# Interface replacements in a minibinder against a bacterial carbohydrate-binding domain-containing protein

The starting design was a helical minibinder of 93 residues, modelled against a bacterial carbohydrate-binding domain-containing protein, of which the sequence used may be one domain.

Target sequence: MNTANSLRAMAALAALAACAAGQQLPRYDIQRTPGAITIDARLDEPAWRKAPSVGEFHFYDDEGAEREQTIARLLWDDENLYVSYYCRDRHISAYVTERHGPVSNDDCVEIFISPNPAKVTNYYTFEINAIGAMLNRCKTDWWTGPPTWEPEGVRYRTTFHGLPKKNESADDEYWIVEMAIPFRNFSRDAVHTPPRPGDLWRLNLNRTGGITNALSSTWSPLAPPAKTFHSPESFGWVRFVVREP

Starting binder: MITKKEFRKELKFLNLLIKKKAKQNGIVSPRLAKAREKAMEKIENMSDEEFDEKAEKAIKHGEALLEVIDTAEDFDEEVAEQLAKILESIAKL

A model of the two together, with the target as the first chain:
Amino acid sequence: MNTANSLRAMAALAALAACAAGQQLPRYDIQRTPGAITIDARLDEPAWRKAPSVGEFHFYDDEGAEREQTIARLLWDDENLYVSYYCRDRHISAYVTERHGPVSNDDCVEIFISPNPAKVTNYYTFEINAIGAMLNRCKTDWWTGPPTWEPEGVRYRTTFHGLPKKNESADDEYWIVEMAIPFRNFSRDAVHTPPRPGDLWRLNLNRTGGITNALSSTWSPLAPPAKTFHSPESFGWVRFVVREP
Amino acid sequence: MITKKEFRKELKFLNLLIKKKAKQNGIVSPRLAKAREKAMEKIENMSDEEFDEKAEKAIKHGEALLEVIDTAEDFDEEVAEQLAKILESIAKL
């Protein structure tokens, strides 16, 4: 490791910390991927291996229950935001197979995206359960009734090691979600689509356990007394960056 | 022709799902919590013969529970009250 690269990394961390010092919200630099990301839920691309995780997920309803690790990463290129989740899970439970079904009844991961920090309450949601059903909504229009917003070109896949069941599970180990979201889906709210290097968004990454371990956790912790993922005031900061190879 | 064993498993699933949804939405309903316990106790204490006589009503109530859970857009106090009433009907079979 050479000294110049170490100093650049330290300077980037210091700049991110200084930018967010008054907010007490977590920060993450989303690295631009130099190569293609195949959405197959294998996460074997070099860019995924090099991206740091967002860090610890925070449980807000934990009263001594066993916490299962979630490792999430983000990447971007000129077309897409990429997100991956690796979810440790000994008892995968999922039953919802219908698009736009109640996927959060299951083991489920979510990304809630506010692409314009000046209007943080204008956010978009993508929720994917362990067996590959997705629900999406757009907060800028409406939150009650059936979803009326349909994003274009979203790709997603799940893989699991285990046997997901409706109400009982085997000894499982993990499940993975990988997703690509075209930036053009955010043109109503985002200042730039695609983002430019240095652009800031607000977002959160969420996990709800199914009925076999019904704990809820988020990358950016919820400020008490909040008990819902729909808490845009708690969304963390992300910055779109280009890093040296 | 659902058996008592099969219905008991489905009711247990529905009870766990209701517990999850109430917790996630900050709903504290002693009526709902009690109704969940009493419905489960009723089914557990039935003989297989007694259950077979009442199976059609039990199935109807189980289907109503799932429909409320799956179609509710917000799990609020009104939904909790609807679920409690259905569970109380199971407890009175």

The binder sat mainly on helix 1. Its E10 formed a salt bridge with target K166, and its F13, L16 and L17 gathered around target I211. Further along, binder K20 hydrogen-bonded to the target backbone at S104, N105, D106 and G209. Binder K21 and Q24 hydrogen-bonded to target N105 and T208, respectively, and binder K23 lay against target D61. From helix 3, binder D70 reached target Y95 and P102.

All structures and binding outcomes here were computational estimates, and none was measured. Each candidate carried one or more binder replacements and was compared with the current lead, the best design up to that point.

## The contact face of helix 1

The first candidate was Q24R+I69V. Binder Q24 had hydrogen-bonded to target T208, while I69 in helix 3 had only grazed target N105. The pair outperformed the starting design in silico and became the current lead. R24 formed a salt bridge with target E110, a hydrogen bond to S104 and a backbone hydrogen bond to Y60, and rested against F229; binder V69 had no stable contact. Pairing a long cationic side chain with the target carboxylate probably helped, although the two replacements were not separated.

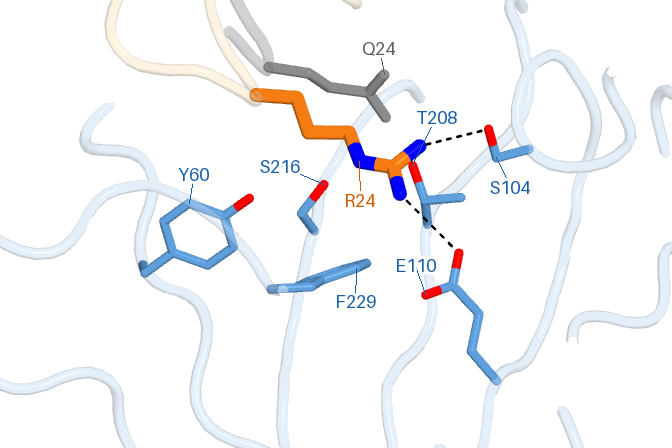
Binder Q24R near target Y60, S104, E110, T208 and F229, with the old side chain in gray, the new one in orange and target residues in blue. Here and below, any dashes link polar atoms that lie close in one sampled model; some don't hold up in repeat predictions, and the text doesn't count them.

E10F replaced the binder glutamate that paired with target K166. This candidate came out far behind in the prediction and could not be placed reliably on the target. Phenylalanine cannot form a salt bridge, which suggests that the charge pair helped to position this end of the helix.

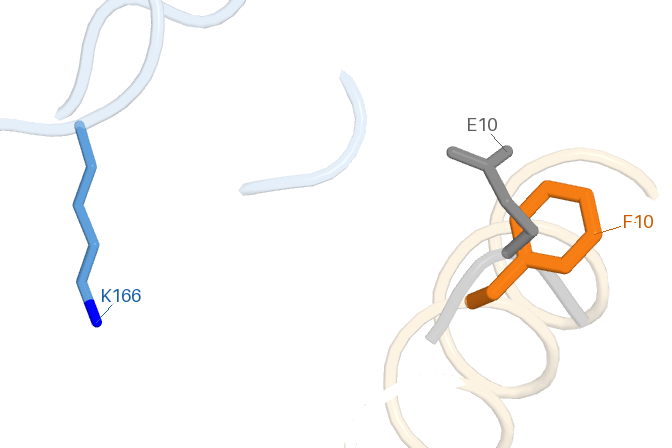
Binder E10F beside target K166.

F13V+L17H changed two neighbours of target I211: binder F13 also touched target Y95, K166 and N167, and binder L17 touched target N105. The candidate underperformed heavily in silico, with no dependable binding mode. A smaller side chain and a more polar one may both have weakened the hydrophobic cover over I211.

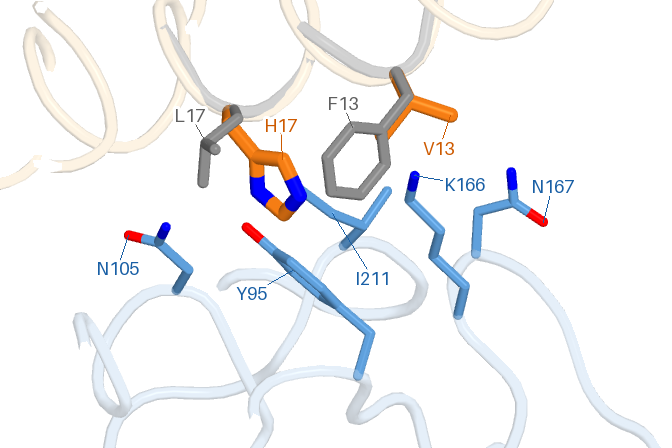
Binder F13V+L17H laid onto the earlier design's pose, with target Y95, N105, K166, N167 and I211.

In L17N+K23Y+E73Q, binder L17 was replaced along with K23, which lay against target D61 and paired with E63, and loop residue E73, which skimmed target R137. The prediction put it far behind the current lead, and its placement was uncertain. Putting an amide beside target I211 and removing a positive charge near two acids were both plausible causes.

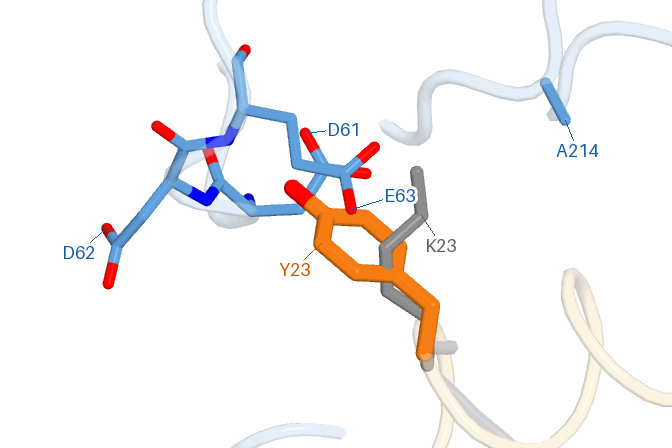
Binder K23Y laid onto the earlier design's pose, with target D61, D62, E63 and A214.

## Helix 3 and the flanking loops

D70N altered a helix 3 residue that, in the current lead, rested on target P102 and hydrogen-bonded to N105. It came out ahead in the prediction and was carried forward. N70 made the same two contacts, so these did not explain the gain. A neutral amide may have been cheaper to shield from water than a carboxylate with no salt-bridge partner.

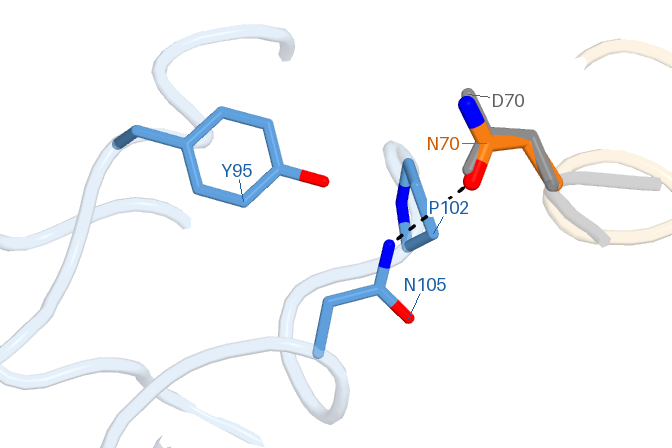
Binder D70N with target Y95, P102 and N105.

Next came K23Y+G26E+D74Y. Binder K23 had touched target D61, binder G26 had brushed target K227, and binder D74 had formed a salt bridge with target K139. The combination underperformed in silico. Y23 lay against target D61 and D62, hydrogen-bonding to the latter's backbone, and E26 met target K227, but Y74 found no lasting partner. Elsewhere, binder K9 gained a salt bridge with target E168 and binder K20 a hydrogen bond to target T208, while R24 lost its bond to target Y60. The losses, perhaps chiefly the K139 salt bridge, apparently outweighed the additions.

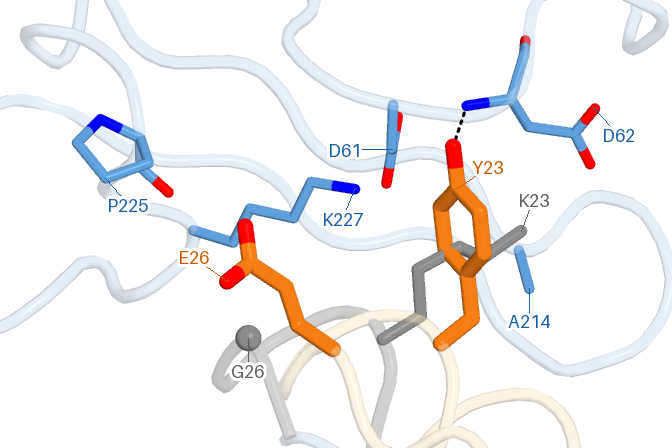
Binder K23Y and G26E with target D61, D62, A214, P225 and K227.

## Helix 1 along the target's I211 loop

K20R+G26D replaced the binder lysine that bonded to the target backbone at S104, N105 and G209 and leaned on A214, together with the glycine near target K227. It fell far behind in the prediction, yielding no trustworthy arrangement. Lysine's compact ammonium group can sit among several backbone carbonyls, where a broad guanidinium might not fit, though G26D could also have contributed.

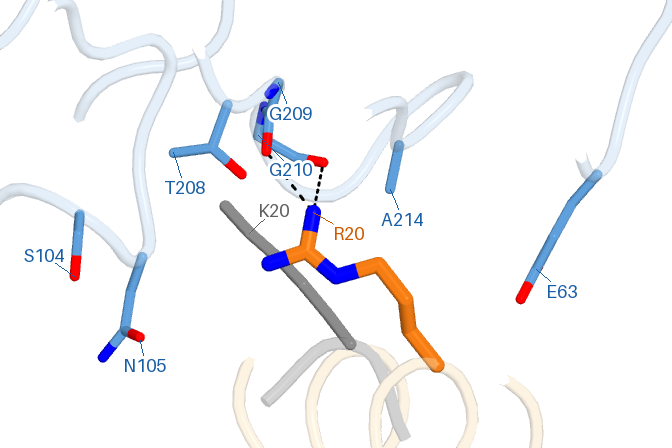
Binder K20R with target S104, N105, T208, G209 and A214.

F13D+L16Y exchanged the binder ring lying across target Y95, K166, N167 and I211, and a leucine that also touched I211. In silico, it underperformed by a wide margin, and its contacts could not be assigned. Burying a charge in place of the ring was probably costly, and the tyrosine may have added crowding.

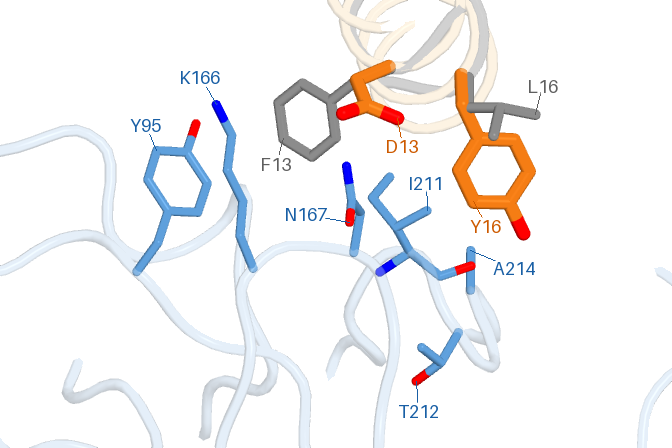
Binder F13D+L16Y laid onto the earlier design's pose, with target Y95, K166, N167 and I211.

L16Y+D74Q changed the same leucine on target I211 and the binder aspartate paired with target K139. This candidate also came out far behind in the prediction, without a settled position. Since F13 was intact, the likely liabilities were excess bulk at position 16, the missing charge at 74, or both.

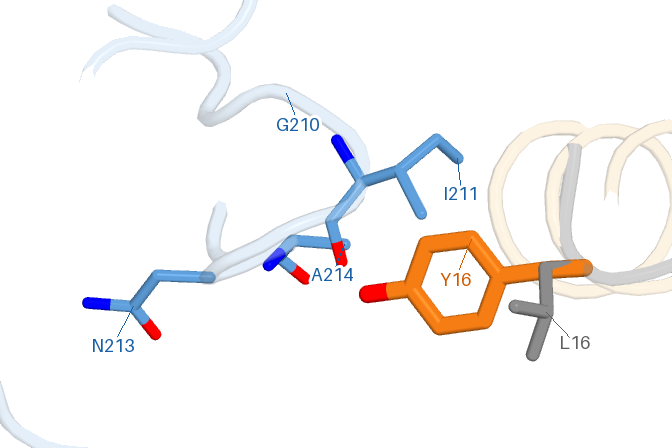
Binder L16Y laid onto the earlier design's pose, with target G210, I211, N213 and A214.

L16M+R24E combined another replacement beside target I211 with a charge reversal of the arginine that engaged target Y60, E110 and F229. It greatly underperformed the current lead in silico, and no reliable complex emerged. Repulsion between binder E24 and target E110 was a likely cause; the methionine's share remained unknown.

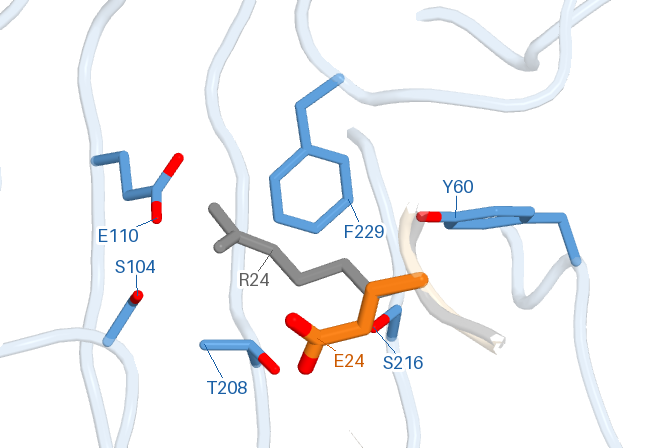
Binder R24E laid onto the earlier design's pose, with target Y60, S104, E110 and F229.

## Position 16 and the loop after helix 3

L16A+A72V+E73L shortened the leucine on target I211 and changed two binder loop residues: A72, which had no stable contact, and E73, which lay against target R137 and made a backbone hydrogen bond to it. The candidate came out ahead in the prediction and became the current lead. A16 still touched target I211, V72 lightly met target P102, and L73 settled on target L135. Binder K9 gained a salt bridge with target E168, binder V69 gained a backbone hydrogen bond to target N105, and binder N70 traded target P102 and N105 for a hydrogen bond to Y95. The nonpolar leucine pairing may have helped, but no single replacement could be credited.

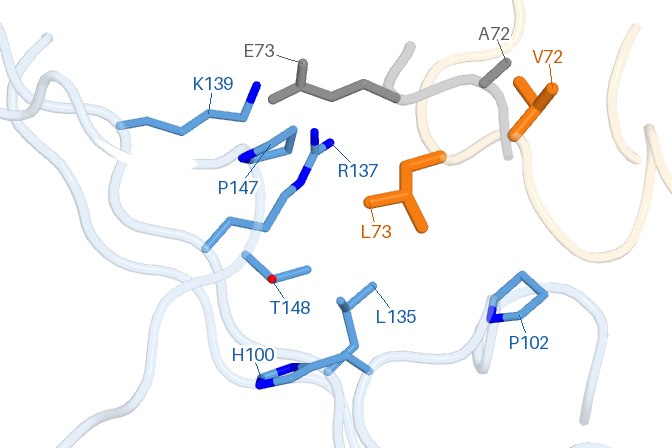
Binder A72V and E73L with target P102, L135, R137 and K139.

A16Y+L17T+L73D altered the binder's contacts with target I211, N105 and L135. The prediction left it far behind, with its orientation unresolved. Like the earlier candidates with tyrosine at 16 or a polar residue at 17, it may have disturbed the fit around I211, while aspartate offered little to the nonpolar L135.

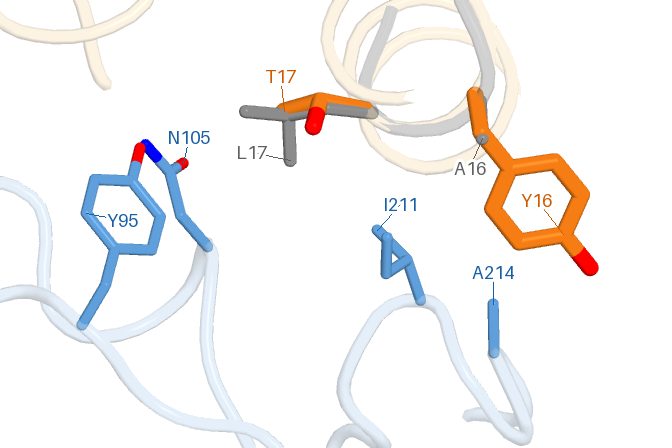
Binder A16Y and L17T laid onto the earlier design's pose, with target Y95, N105, I211 and A214.

## The site around target E110 and positions outside the interface

In R24K+P30E+L73E, the outgoing arginine by then only hydrogen-bonded to target S104, P30 in helix 2 had no regular partner, and binder L73 touched target L135. The candidate underperformed in silico. K24 formed a salt bridge with target E110 and a backbone hydrogen bond to Y60, and lay against T208 and F229. Binder E73 hydrogen-bonded to target S104 and touched L135 and R137, but came close to target E127, and binder K9 lost its salt bridge. Repulsion between the two glutamates may have outweighed any benefit from the lysine.

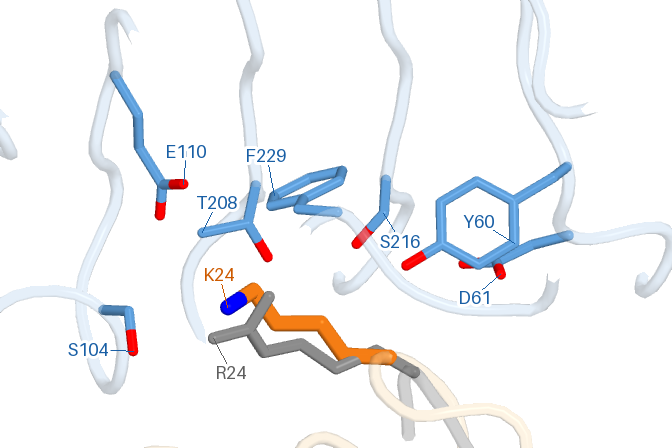
Binder R24K with target Y60, S104, E110, T208 and F229.

G62L replaced a helix 3 glycine that made no persistent target contact. It came out about level with the current lead in the prediction and was not adopted. The leucine likewise did not engage the target, consistent with the lack of change.

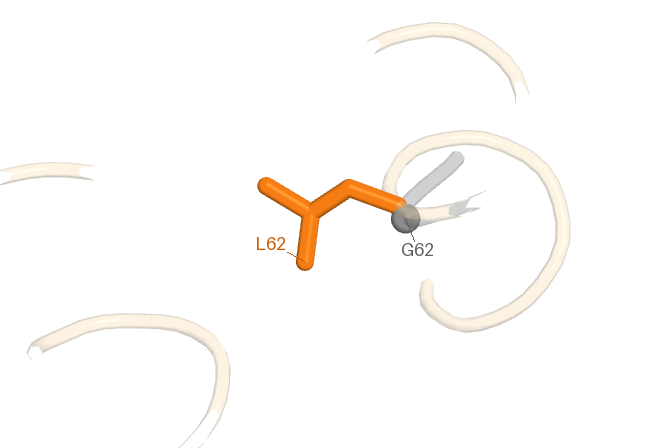
Binder G62L, with no target residue near enough to be drawn.

R24K+I59E changed the arginine bonded to target S104 and a helix 3 isoleucine outside the interface. The pair came out behind in the prediction. K24 again reached target Y60, E110, T208 and F229, and binder E59 had no stable partner, so the contacts did not account for the decline. The glutamate might have disturbed the binder's own helix packing.

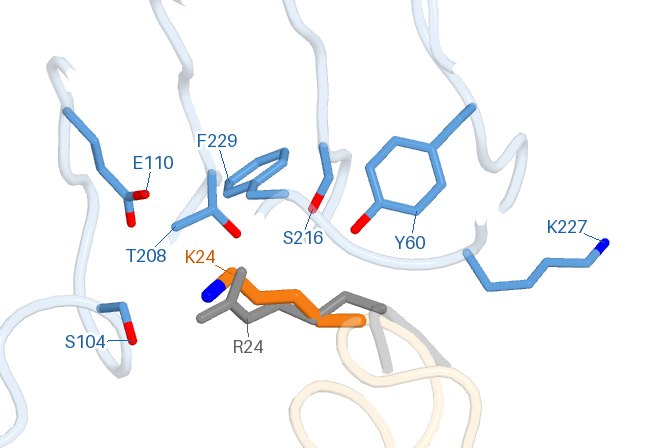
Binder R24K among target Y60, S104, E110, T208, K227 and F229.

F13P+R24K paired that same replacement near target S104 with removal of the ring on target Y95, K166, N167 and I211. It underperformed severely in silico and gave no credible binding geometry. Proline was the likelier cause, since it both lacks the aromatic surface and interrupts helical hydrogen bonding.

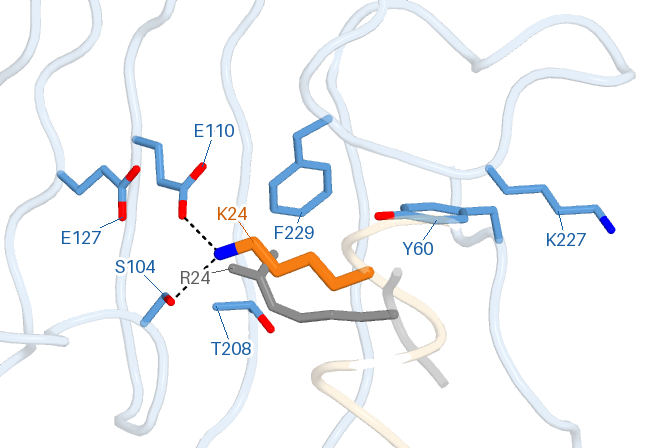
Binder R24K with target Y60, S104, E110, E127 and F229.

E10Y+R24E replaced the binder's partners for target K166 and S104. This candidate finished far behind in the prediction and could not be positioned with confidence. Either the loss of the K166 salt bridge or an acid facing target E110 could have been responsible, in keeping with earlier results at both positions.

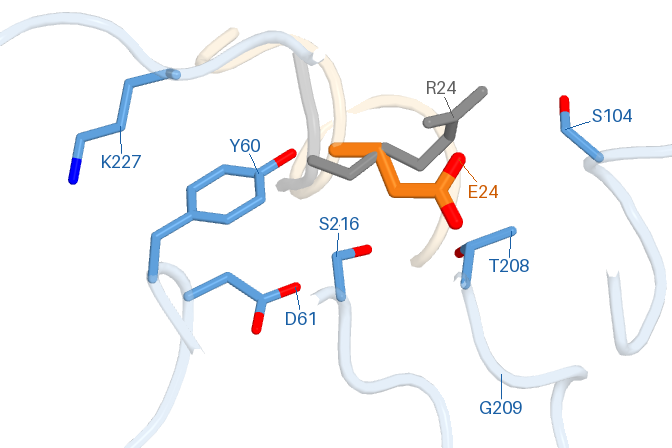
Binder R24E laid onto the earlier design's pose, with target Y60, D61, S104 and T208.

R24K+G62L changed the arginine at target S104 together with the non-contacting glycine of helix 3. It outperformed the current lead in silico and was kept. K24 made its salt bridge to target E110, backbone hydrogen bond to Y60 and contacts with T208 and F229, while binder L62 stayed off the interface. Because G62L alone had been neutral, the lysine probably supplied the gain in this background. It had made the same contacts in two candidates that fell behind, so either their other replacements were costly or its benefit depended on L62.

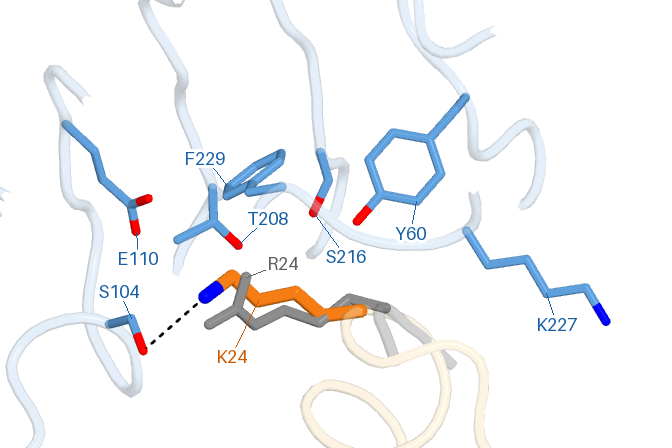
Binder R24K beside target Y60, S104, E110, T208, S216 and F229.

## The whole interface

That last candidate was the best overall and came out far ahead of the starting design in the prediction, with a confidently modelled interface. It carried L16A+Q24K+G62L+I69V+D70N+A72V+E73L.

Final binder: MITKKEFRKELKFLNALIKKKAKKNGIVSPRLAKAREKAMEKIENMSDEEFDEKAEKAIKHLEALLEVVNTVLDFDEEVAEQLAKILESIAKL

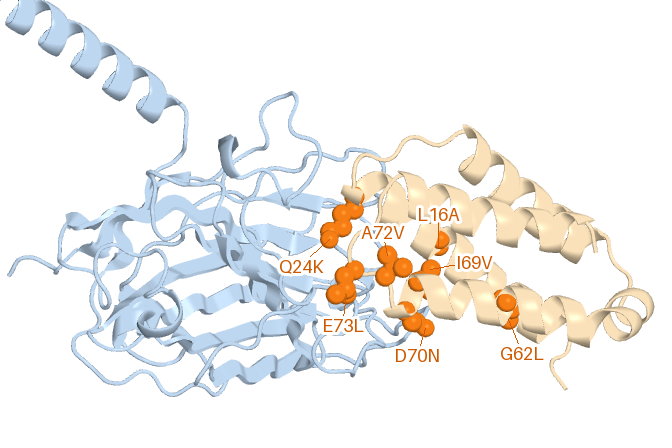
The final complex, with the target in pale blue, the binder in pale orange and side chains that differ from the start as orange spheres.

The predictions favored a helix 1 with a hydrophobic centre flanked by charges. Binder F13 and L17 covered target I211, and alanine sufficed at position 16. On one side, an acid at binder position 10 met target K166. On the other, binder K20 bonded to the target backbone, K21 to target N105, and K23 to target D61 and E63, while a cation at 24, lysine in the best design, paired with target E110. A second patch used a neutral amide at binder position 70 near target Y95, a nonpolar residue at 73 on target P102 and L135, and an acid at 74 paired with target R137 and K139.

The predictions disfavored aromatic residues at binder position 10 and, on evidence from combined replacements only, loss of the ring at 13, tyrosine at 16 or 23, polar residues at 17, arginine at 20, acids at 24 or 73, and removal of the charge at 74.